Nanobody variants against a SnoaL-like domain-containing protein

The site on this SnoaL-like domain-containing protein posed a problem of mixed chemistry. Its largely helical surface placed leucines and a methionine among glutamates and arginines, so a binder had to cover nonpolar patches while accommodating the charges beside them. All structures and binding outcomes described here were computed, and none came from an experiment.

Target sequence: MNTIKEKLDDLNQLVLSGKLMEAFEKYYHNDVQMQENANAPTVGKEANRLRELEFLGNITEFRGASVHGVATDENISFVVWRYDYTHKEWGVRNYLQVSVQHWKDGLIAKEHFFYGN

Starting nanobody sequence: QLQLVESGGGLVQPGGSLRLSCEASGFTVSDYNMYWYRQAPGKQRELVAFIGPNGPTYYADSVKGRFTISRDNAKNTVYLQMNSLRPEDTAIYYCAKGIPSSPPVKLYWGKGTPVTVSS

A model of the two together, with the target as the first chain:
Amino acid sequence: MNTIKEKLDDLNQLVLSGKLMEAFEKYYHNDVQMQENANAPTVGKEANRLRELEFLGNITEFRGASVHGVATDENISFVVWRYDYTHKEWGVRNYLQVSVQHWKDGLIAKEHFFYGN
Amino acid sequence: QLQLVESGGGLVQPGGSLRLSCEASGFTVSDYNMYWYRQAPGKQRELVAFIGPNGPTYYADSVKGRFTISRDNAKNTVYLQMNSLRPEDTAIYYCAKGIPSSPPVKLYWGKGTPVTVSS
């Protein structure tokens, strides 16, 4: 049985290798809630799958992603990401993001993204 | 003004093939995220396949290796090639276009084309 740290490392590596949807399908709970900043959360894996695909398809230029820090506790994890891309609707995006992930039964049940701009 | 018209559905035996077409008007399919969904009787619509403007594709696990999404930009049409069809693929199939917006994500739907897989 893999630890949360081991699962998170695999998840992050899938994302870094351009396998975003594989990471999503493998490690996210069917009832997952995903929330950006103070916006209302998107509830459920089907709705979040659509949200992820809409994001993926609207990237017009990808310049890089990297993990700047990772922390884990019993059922919670924190990942600091740097992203650099251009989005069709949002324009140029170059920013740091903290992902806070709550794990249940070895899967992410809630993820909250925090970023400034 | 926007229209999505699906066609190509029908009755087919298990193991058979169909190609669904989704002809779009009022916008250029290669500029948008395009989707195929299906809805079986008594079930919610579920995502089947996705194609993005720059070519990324995604397939539901239940259809991976059997279905292929593609597009023909000259005909402004998105296709779903369905091979090795099974009775559980029986559904109304809908083409959908992404509508760029803040969450929740919204889709523009076609009218649907029925597919029945039965002996």

Residues were numbered sequentially along each chain, without an antibody numbering scheme. Each mutant was made from the best nanobody so far, called the reference, and compared with it. The starting design was the first reference.

Mutant 1 had histidine in place of Asn33 in CDR1 and asparagine in place of Gly98 in CDR3, and its predicted binding strength shrank sharply. Asn33 had hydrogen-bonded to both the side chain and backbone of target Glu54, a residue that Gly98 only grazed. The mutant could not be placed reliably on the target, so crowding around that glutamate was only a possible explanation.

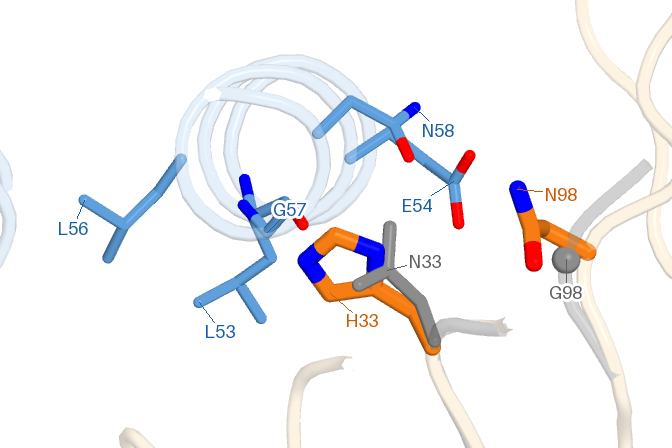
Histidine in place of Asn33 and asparagine in place of Gly98, overlaid on the reference pose near target Glu54 and Gly57, with old side chains gray, new ones orange and target residues blue. These views use one predicted model apiece and draw its polar contacts as dashes; the text counts only contacts that most of the models share.

Mutant 2 carried alanine in place of Asn33 and tyrosine in place of Val105 in CDR3. In silico, its affinity fell far below that of the reference. Alanine could not supply the side-chain hydrogen bonds of Asn33, and tyrosine added bulk where Val105 had rested against target Leu50, Arg51 and Glu54. No dependable bound structure emerged, and either edit could have been responsible.

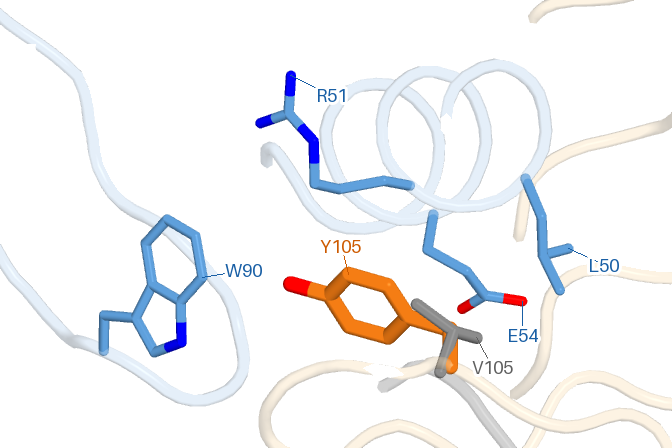
Tyrosine in place of Val105, beside target Leu50, Arg51, Glu54 and Trp90.

Mutant 3 had tyrosine in place of Pro56 in CDR2, and modelled binding moved upward. Proline had only brushed target Leu56, whereas tyrosine lay against both Leu56 and Met21. The larger ring probably covered this nonpolar patch better. Nearby, binder Asn54 gained a hydrogen bond to the backbone of target Leu56, and it and Phe50 settled against target Gly57, although some packing was lost elsewhere. This mutant became the reference.

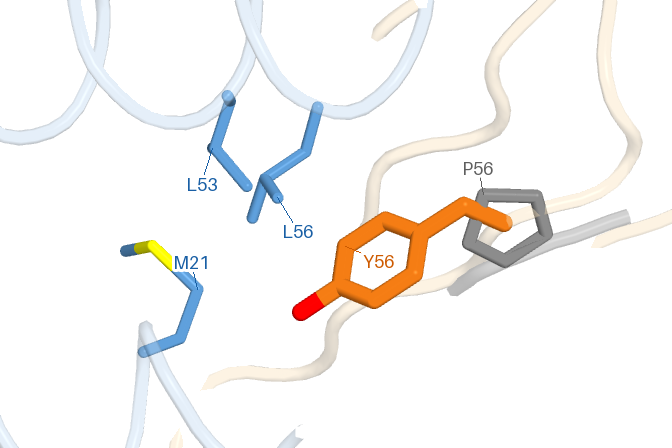
Tyrosine in place of Pro56, with target Met21, Leu53 and Leu56.

For mutant 4, with proline in place of Phe50 in CDR2 and aspartate in place of Gly98, the computed strength of binding decreased. Proline kept the contact with target Leu53 but lost that with Gly57. Asp98 brought a negative charge close to target Glu54, while binder Asn33 and Tyr35 each gave up a hydrogen bond to that residue. Both repulsion and reduced packing were plausible causes.

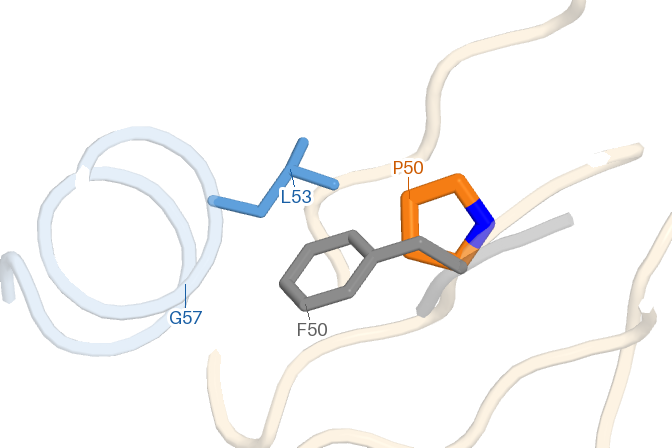
Proline in place of Phe50, with target Leu53 and Gly57.

Mutant 5 combined phenylalanine in place of Asn33 with aspartate in place of Pro103 in CDR3, and its predicted affinity declined steeply. Pro103 had made only glancing contact with target Thr42 and Arg51. No trustworthy complex was obtained, but a bulky ring unable to reproduce the hydrogen bonds from Asn33 to target Glu54 seemed the likelier cause.

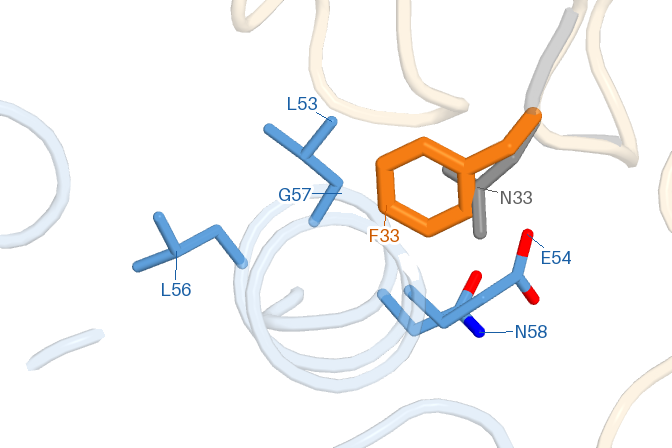
Phenylalanine in place of Asn33, overlaid on the reference pose near target Glu54, Gly57 and Asn58.

With glutamine in place of Asn33 and aspartate in place of Gly98, modelled binding of mutant 6 moved far downward. Its position on the target was uncertain. Glutamine retained the amide that had bonded to target Glu54, but on a longer side chain that may have fitted poorly, and Asp98 may again have repelled the glutamate.

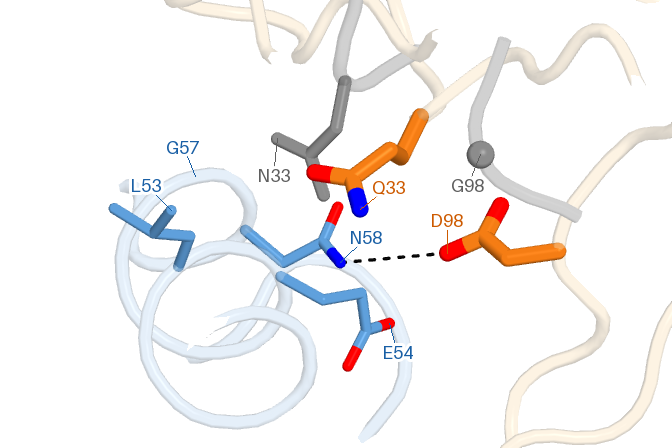
Glutamine in place of Asn33 and aspartate in place of Gly98, near target Leu53, Glu54, Gly57 and Asn58.

Mutant 7 had alanine in place of Thr28 in CDR1, and its predicted binding strength held about steady. Neither side chain made lasting contact with the target, consistent with a position outside the interface. The edit was not kept.

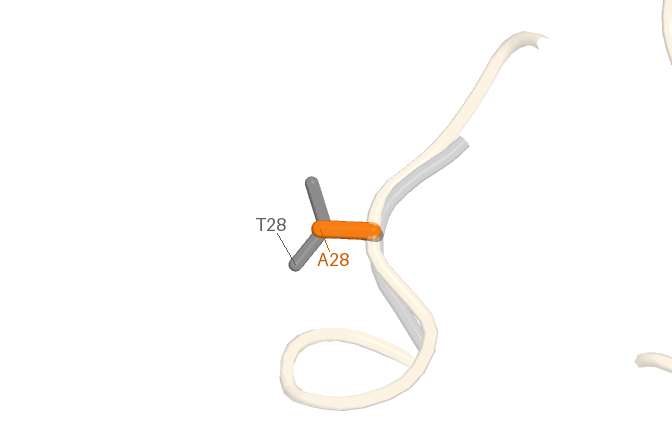
Alanine in place of Thr28, with no target residue near enough to be drawn.

Mutant 8 carried histidine in place of Ser101 and tyrosine in place of Pro103, both in CDR3. In silico, its affinity improved over the reference. Ser101 had lacked a stable partner, but His101 lay against target Glu89 and hydrogen-bonded to it through the binder backbone. Tyr103 reached target Asn39 and bonded to the backbone of Ala40, whereas proline had hardly engaged the surface. Either addition could have helped, and both edits were carried forward.

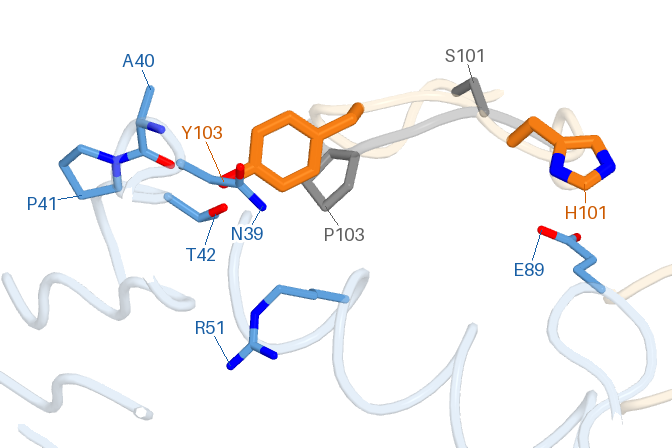
Histidine in place of Ser101 and tyrosine in place of Pro103, with target Asn39, Ala40, Arg51 and Glu89.

Mutant 9 had tryptophan in place of Tyr35 in CDR1 and glutamine in place of Asn54 in CDR2. Per the model, binding moved neither clearly up nor down. Tryptophan lost the hydrogen bond to target Glu54 but added packing against Leu53. Glutamine gave up the bonds to the target backbone at Leu56, Gly57 and Ile59. The larger ring and a new bond from binder Asn33 to target Asn58 may have offset these losses. The reference stayed unchanged.

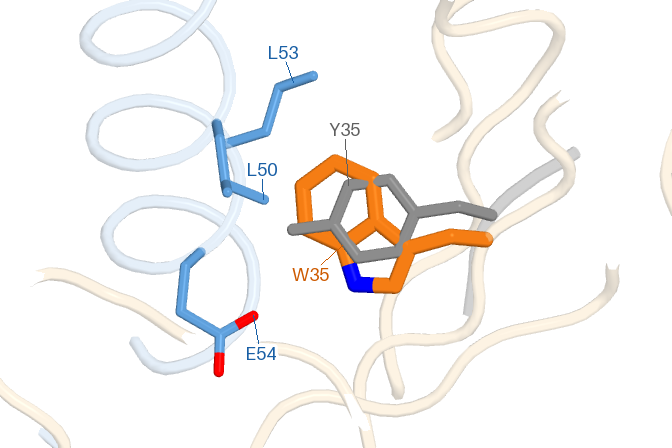
Tryptophan in place of Tyr35, with target Leu50, Leu53 and Glu54.

For mutant 10, with phenylalanine in place of Tyr58 in CDR2 and asparagine in place of Val105, predicted binding weakened. Phenylalanine still covered target Met21 and Leu53, but lost contact with Arg49 and had no hydroxyl to bond to Glu25. Asn105 kept the neighbours of valine while setting a polar amide against target Leu50. The cost could have come from either change.

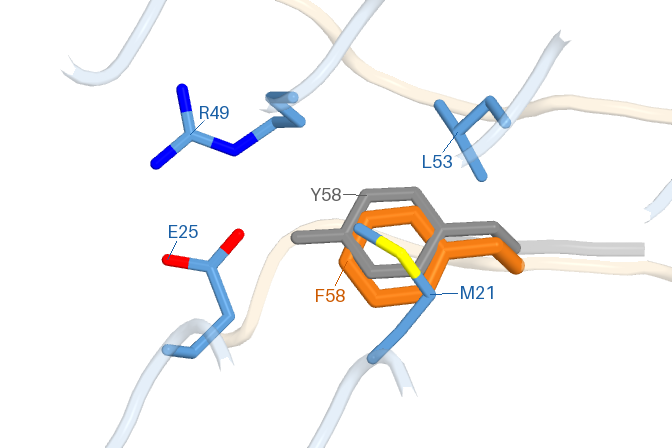
Phenylalanine in place of Tyr58, with target Met21, Glu25, Arg49 and Leu53.

Mutant 11 paired threonine in place of Tyr35 with tyrosine in place of Phe50, and its computed affinity was on par with the reference. The short threonine no longer reached target Leu50 or Glu54. Tyr50 preserved the ring contacts with target Leu53 and Gly57 and added a hydrogen bond to the Leu53 backbone, perhaps compensating. Neither edit was retained.

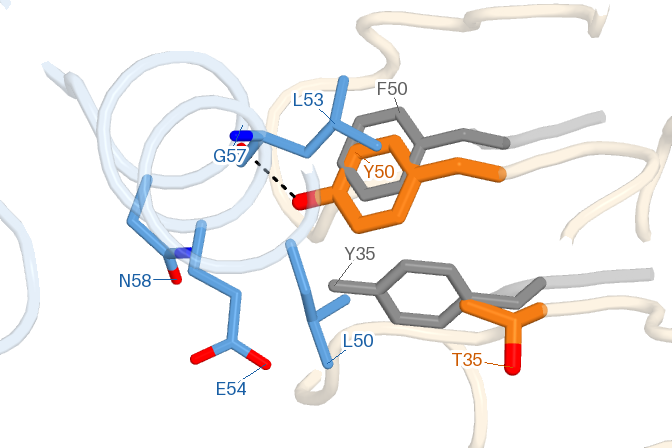
Threonine in place of Tyr35 and tyrosine in place of Phe50, with target Leu50, Leu53, Glu54 and Gly57.

With phenylalanine in place of Gly98 and glycine in place of His101, modelled binding of mutant 12 dropped a long way. Gly101 lost the contacts with target Glu89 and may have loosened the loop. Phe98 pressed against target Glu54, while binder Asn33 lost its bond to that residue's backbone and Val105 parted from target Arg51. Filling the space beside the glutamate may therefore have disturbed neighbouring contacts.

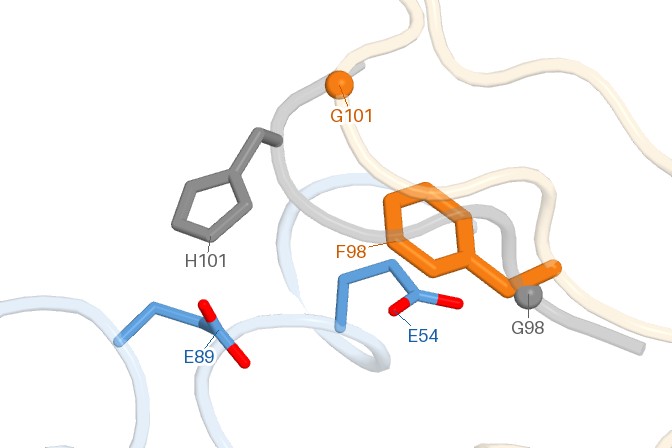
Phenylalanine in place of Gly98 and glycine in place of His101, with target Glu54 and Glu89.

Mutant 13 had serine in place of Asn33 and aspartate in place of Tyr103, and its predicted binding strength grew. Serine gave up the bond to the backbone of target Glu54 but hydrogen-bonded to the side chains of both Glu54 and Asn58. Asp103 exchanged the contacts with target Asn39 and Ala40 for a salt bridge to Arg51. Binder Pro53 shifted onto target Asn58 and Lys88, and binder Asp31 lost its backbone bond to that lysine. The two edits could not be credited separately, but the result suggested that aspartate had not been the main liability in mutant 5. Both entered the reference.

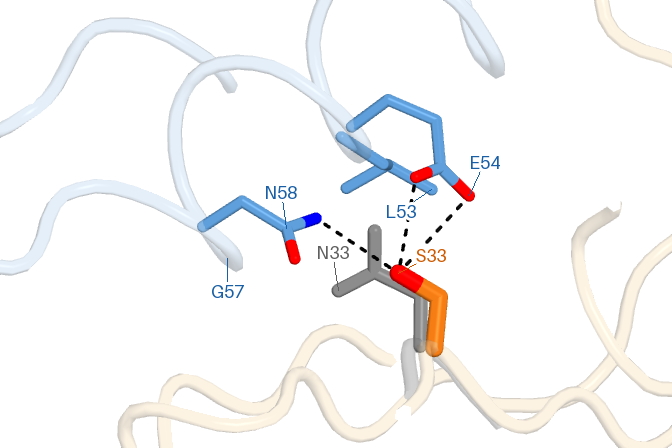
Serine in place of Asn33, with target Leu53, Glu54, Gly57 and Asn58.

Mutant 14 carried arginine in place of Ser30 in CDR1 and serine in place of Asp103. In silico, its affinity roughly matched the reference. Position 30 had no stable target contact before or after, and Ser103 lost the salt bridge to target Arg51. That bridge may have been worth little, or a new hydrogen bond from binder Tyr37 to target Glu46 may have made up for it. The reference was kept.

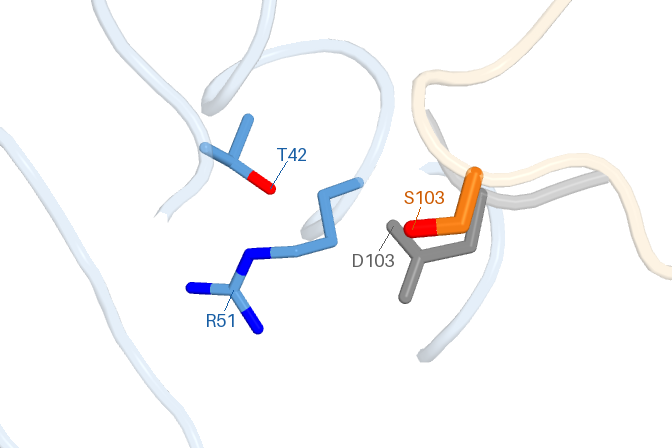
Serine in place of Asp103, with target Thr42 and Arg51.

Mutant 15 had arginine in place of Asn54, and per the model, binding moved downward. Asparagine had hydrogen-bonded to the target backbone at Leu56, Gly57 and Ile59, whereas arginine merely rested against Thr60. Like glutamine earlier, it seemed too long for those bonds, and here there was no second edit to offset the loss.

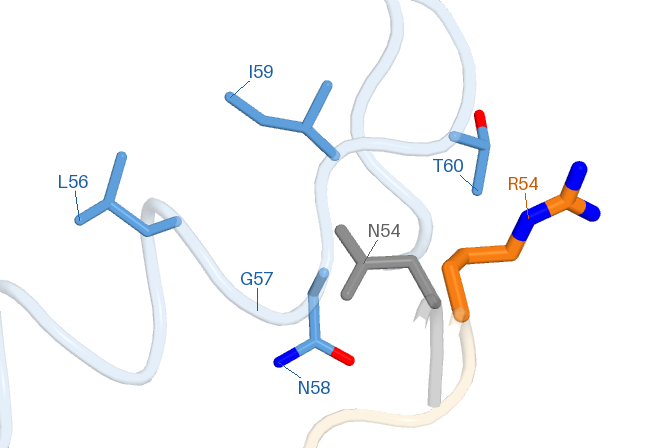
Arginine in place of Asn54, beside the target stretch from Leu56 to Thr60.

For mutant 16, with valine in place of Phe50 and tyrosine in place of His101, computed binding strength diminished. Tyr101 preserved the contacts with target Glu89 and added a bond to its backbone. Valine touched target Leu53 but fell short of Gly57, as proline had. The contacts pointed to the missing ring at position 50, although that edit was not tested alone.

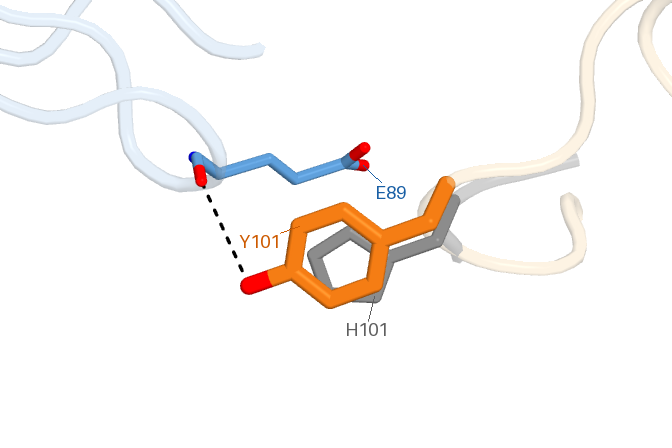
Tyrosine in place of His101, with target Glu89.

Mutant 17 combined serine in place of Asn54 with valine in place of Tyr58, and its predicted affinity declined greatly relative to the reference. Serine kept bonds to the target backbone only at Gly57. Valine still touched target Met21 and Leu53 but lost the hydrogen bonds to Glu25 and Arg49. Binder Ser33 and His101 also lost bonds to target Asn58 and Glu89, respectively, suggesting that the disturbance spread beyond CDR2.

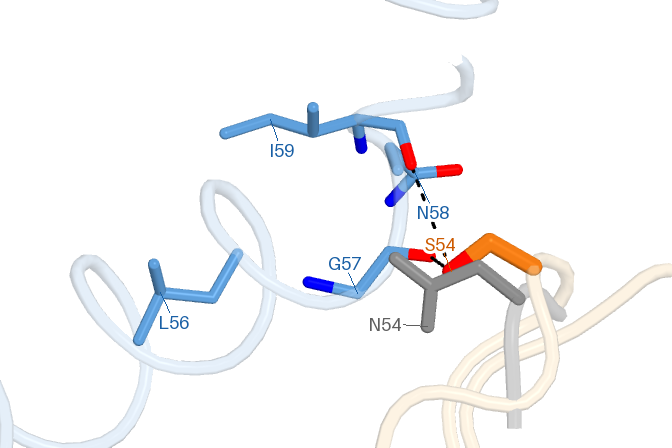
Serine in place of Asn54, with target Leu56, Gly57, Asn58 and Ile59.

The best design overall was mutant 13, which had a confidently modelled interface and far better predicted binding than the start. It carried serine in place of Asn33, tyrosine in place of Pro56, histidine in place of Ser101 and aspartate in place of Pro103.

Final nanobody sequence: QLQLVESGGGLVQPGGSLRLSCEASGFTVSDYSMYWYRQAPGKQRELVAFIGPNGYTYYADSVKGRFTISRDNAKNTVYLQMNSLRPEDTAIYYCAKGIPHSDPVKLYWGKGTPVTVSS

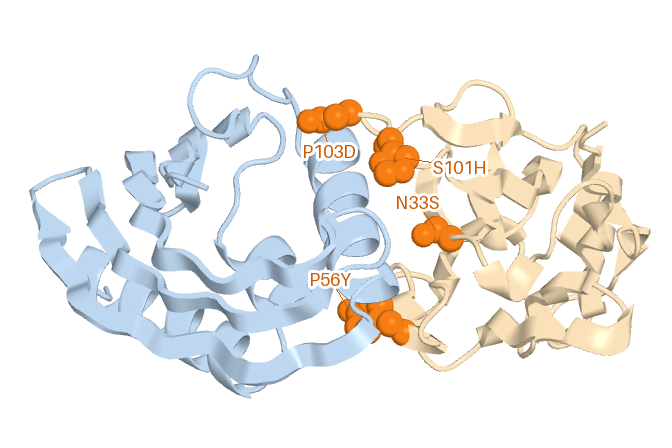
The whole final complex, with the target pale blue, the binder pale orange and the side chains that differ from the start as orange spheres.

Taken together, the predictions favored aromatic side chains in CDR2 over the target's nonpolar surface: phenylalanine or tyrosine at binder position 50 against target Leu53 and Gly57, and tyrosine at 56 against target Leu56, the only gain traced to a single edit. They also favored tyrosine at 58, whose ring covered target Met21 and Leu53 while its hydroxyl reached Glu25 and Arg49. Binder Leu47, Val105 and Leu107 supplied further packing around target Arg49 and Leu50.

At the polar positions, the predictions favored a small hydrogen-bonding residue at 33, serine or asparagine, facing target Glu54, along with asparagine at 54 against the target backbone and histidine at 101 beside target Glu89. Aspartate at 103 suited target Arg51, though that position and position 35 both tolerated alternatives. The changes to avoid, mostly inferred from paired edits, were alanine or larger residues at 33, bulk or negative charge in place of Gly98, arginine at 54, glycine at 101, and loss of the ring at 50 or the hydroxyl at 58.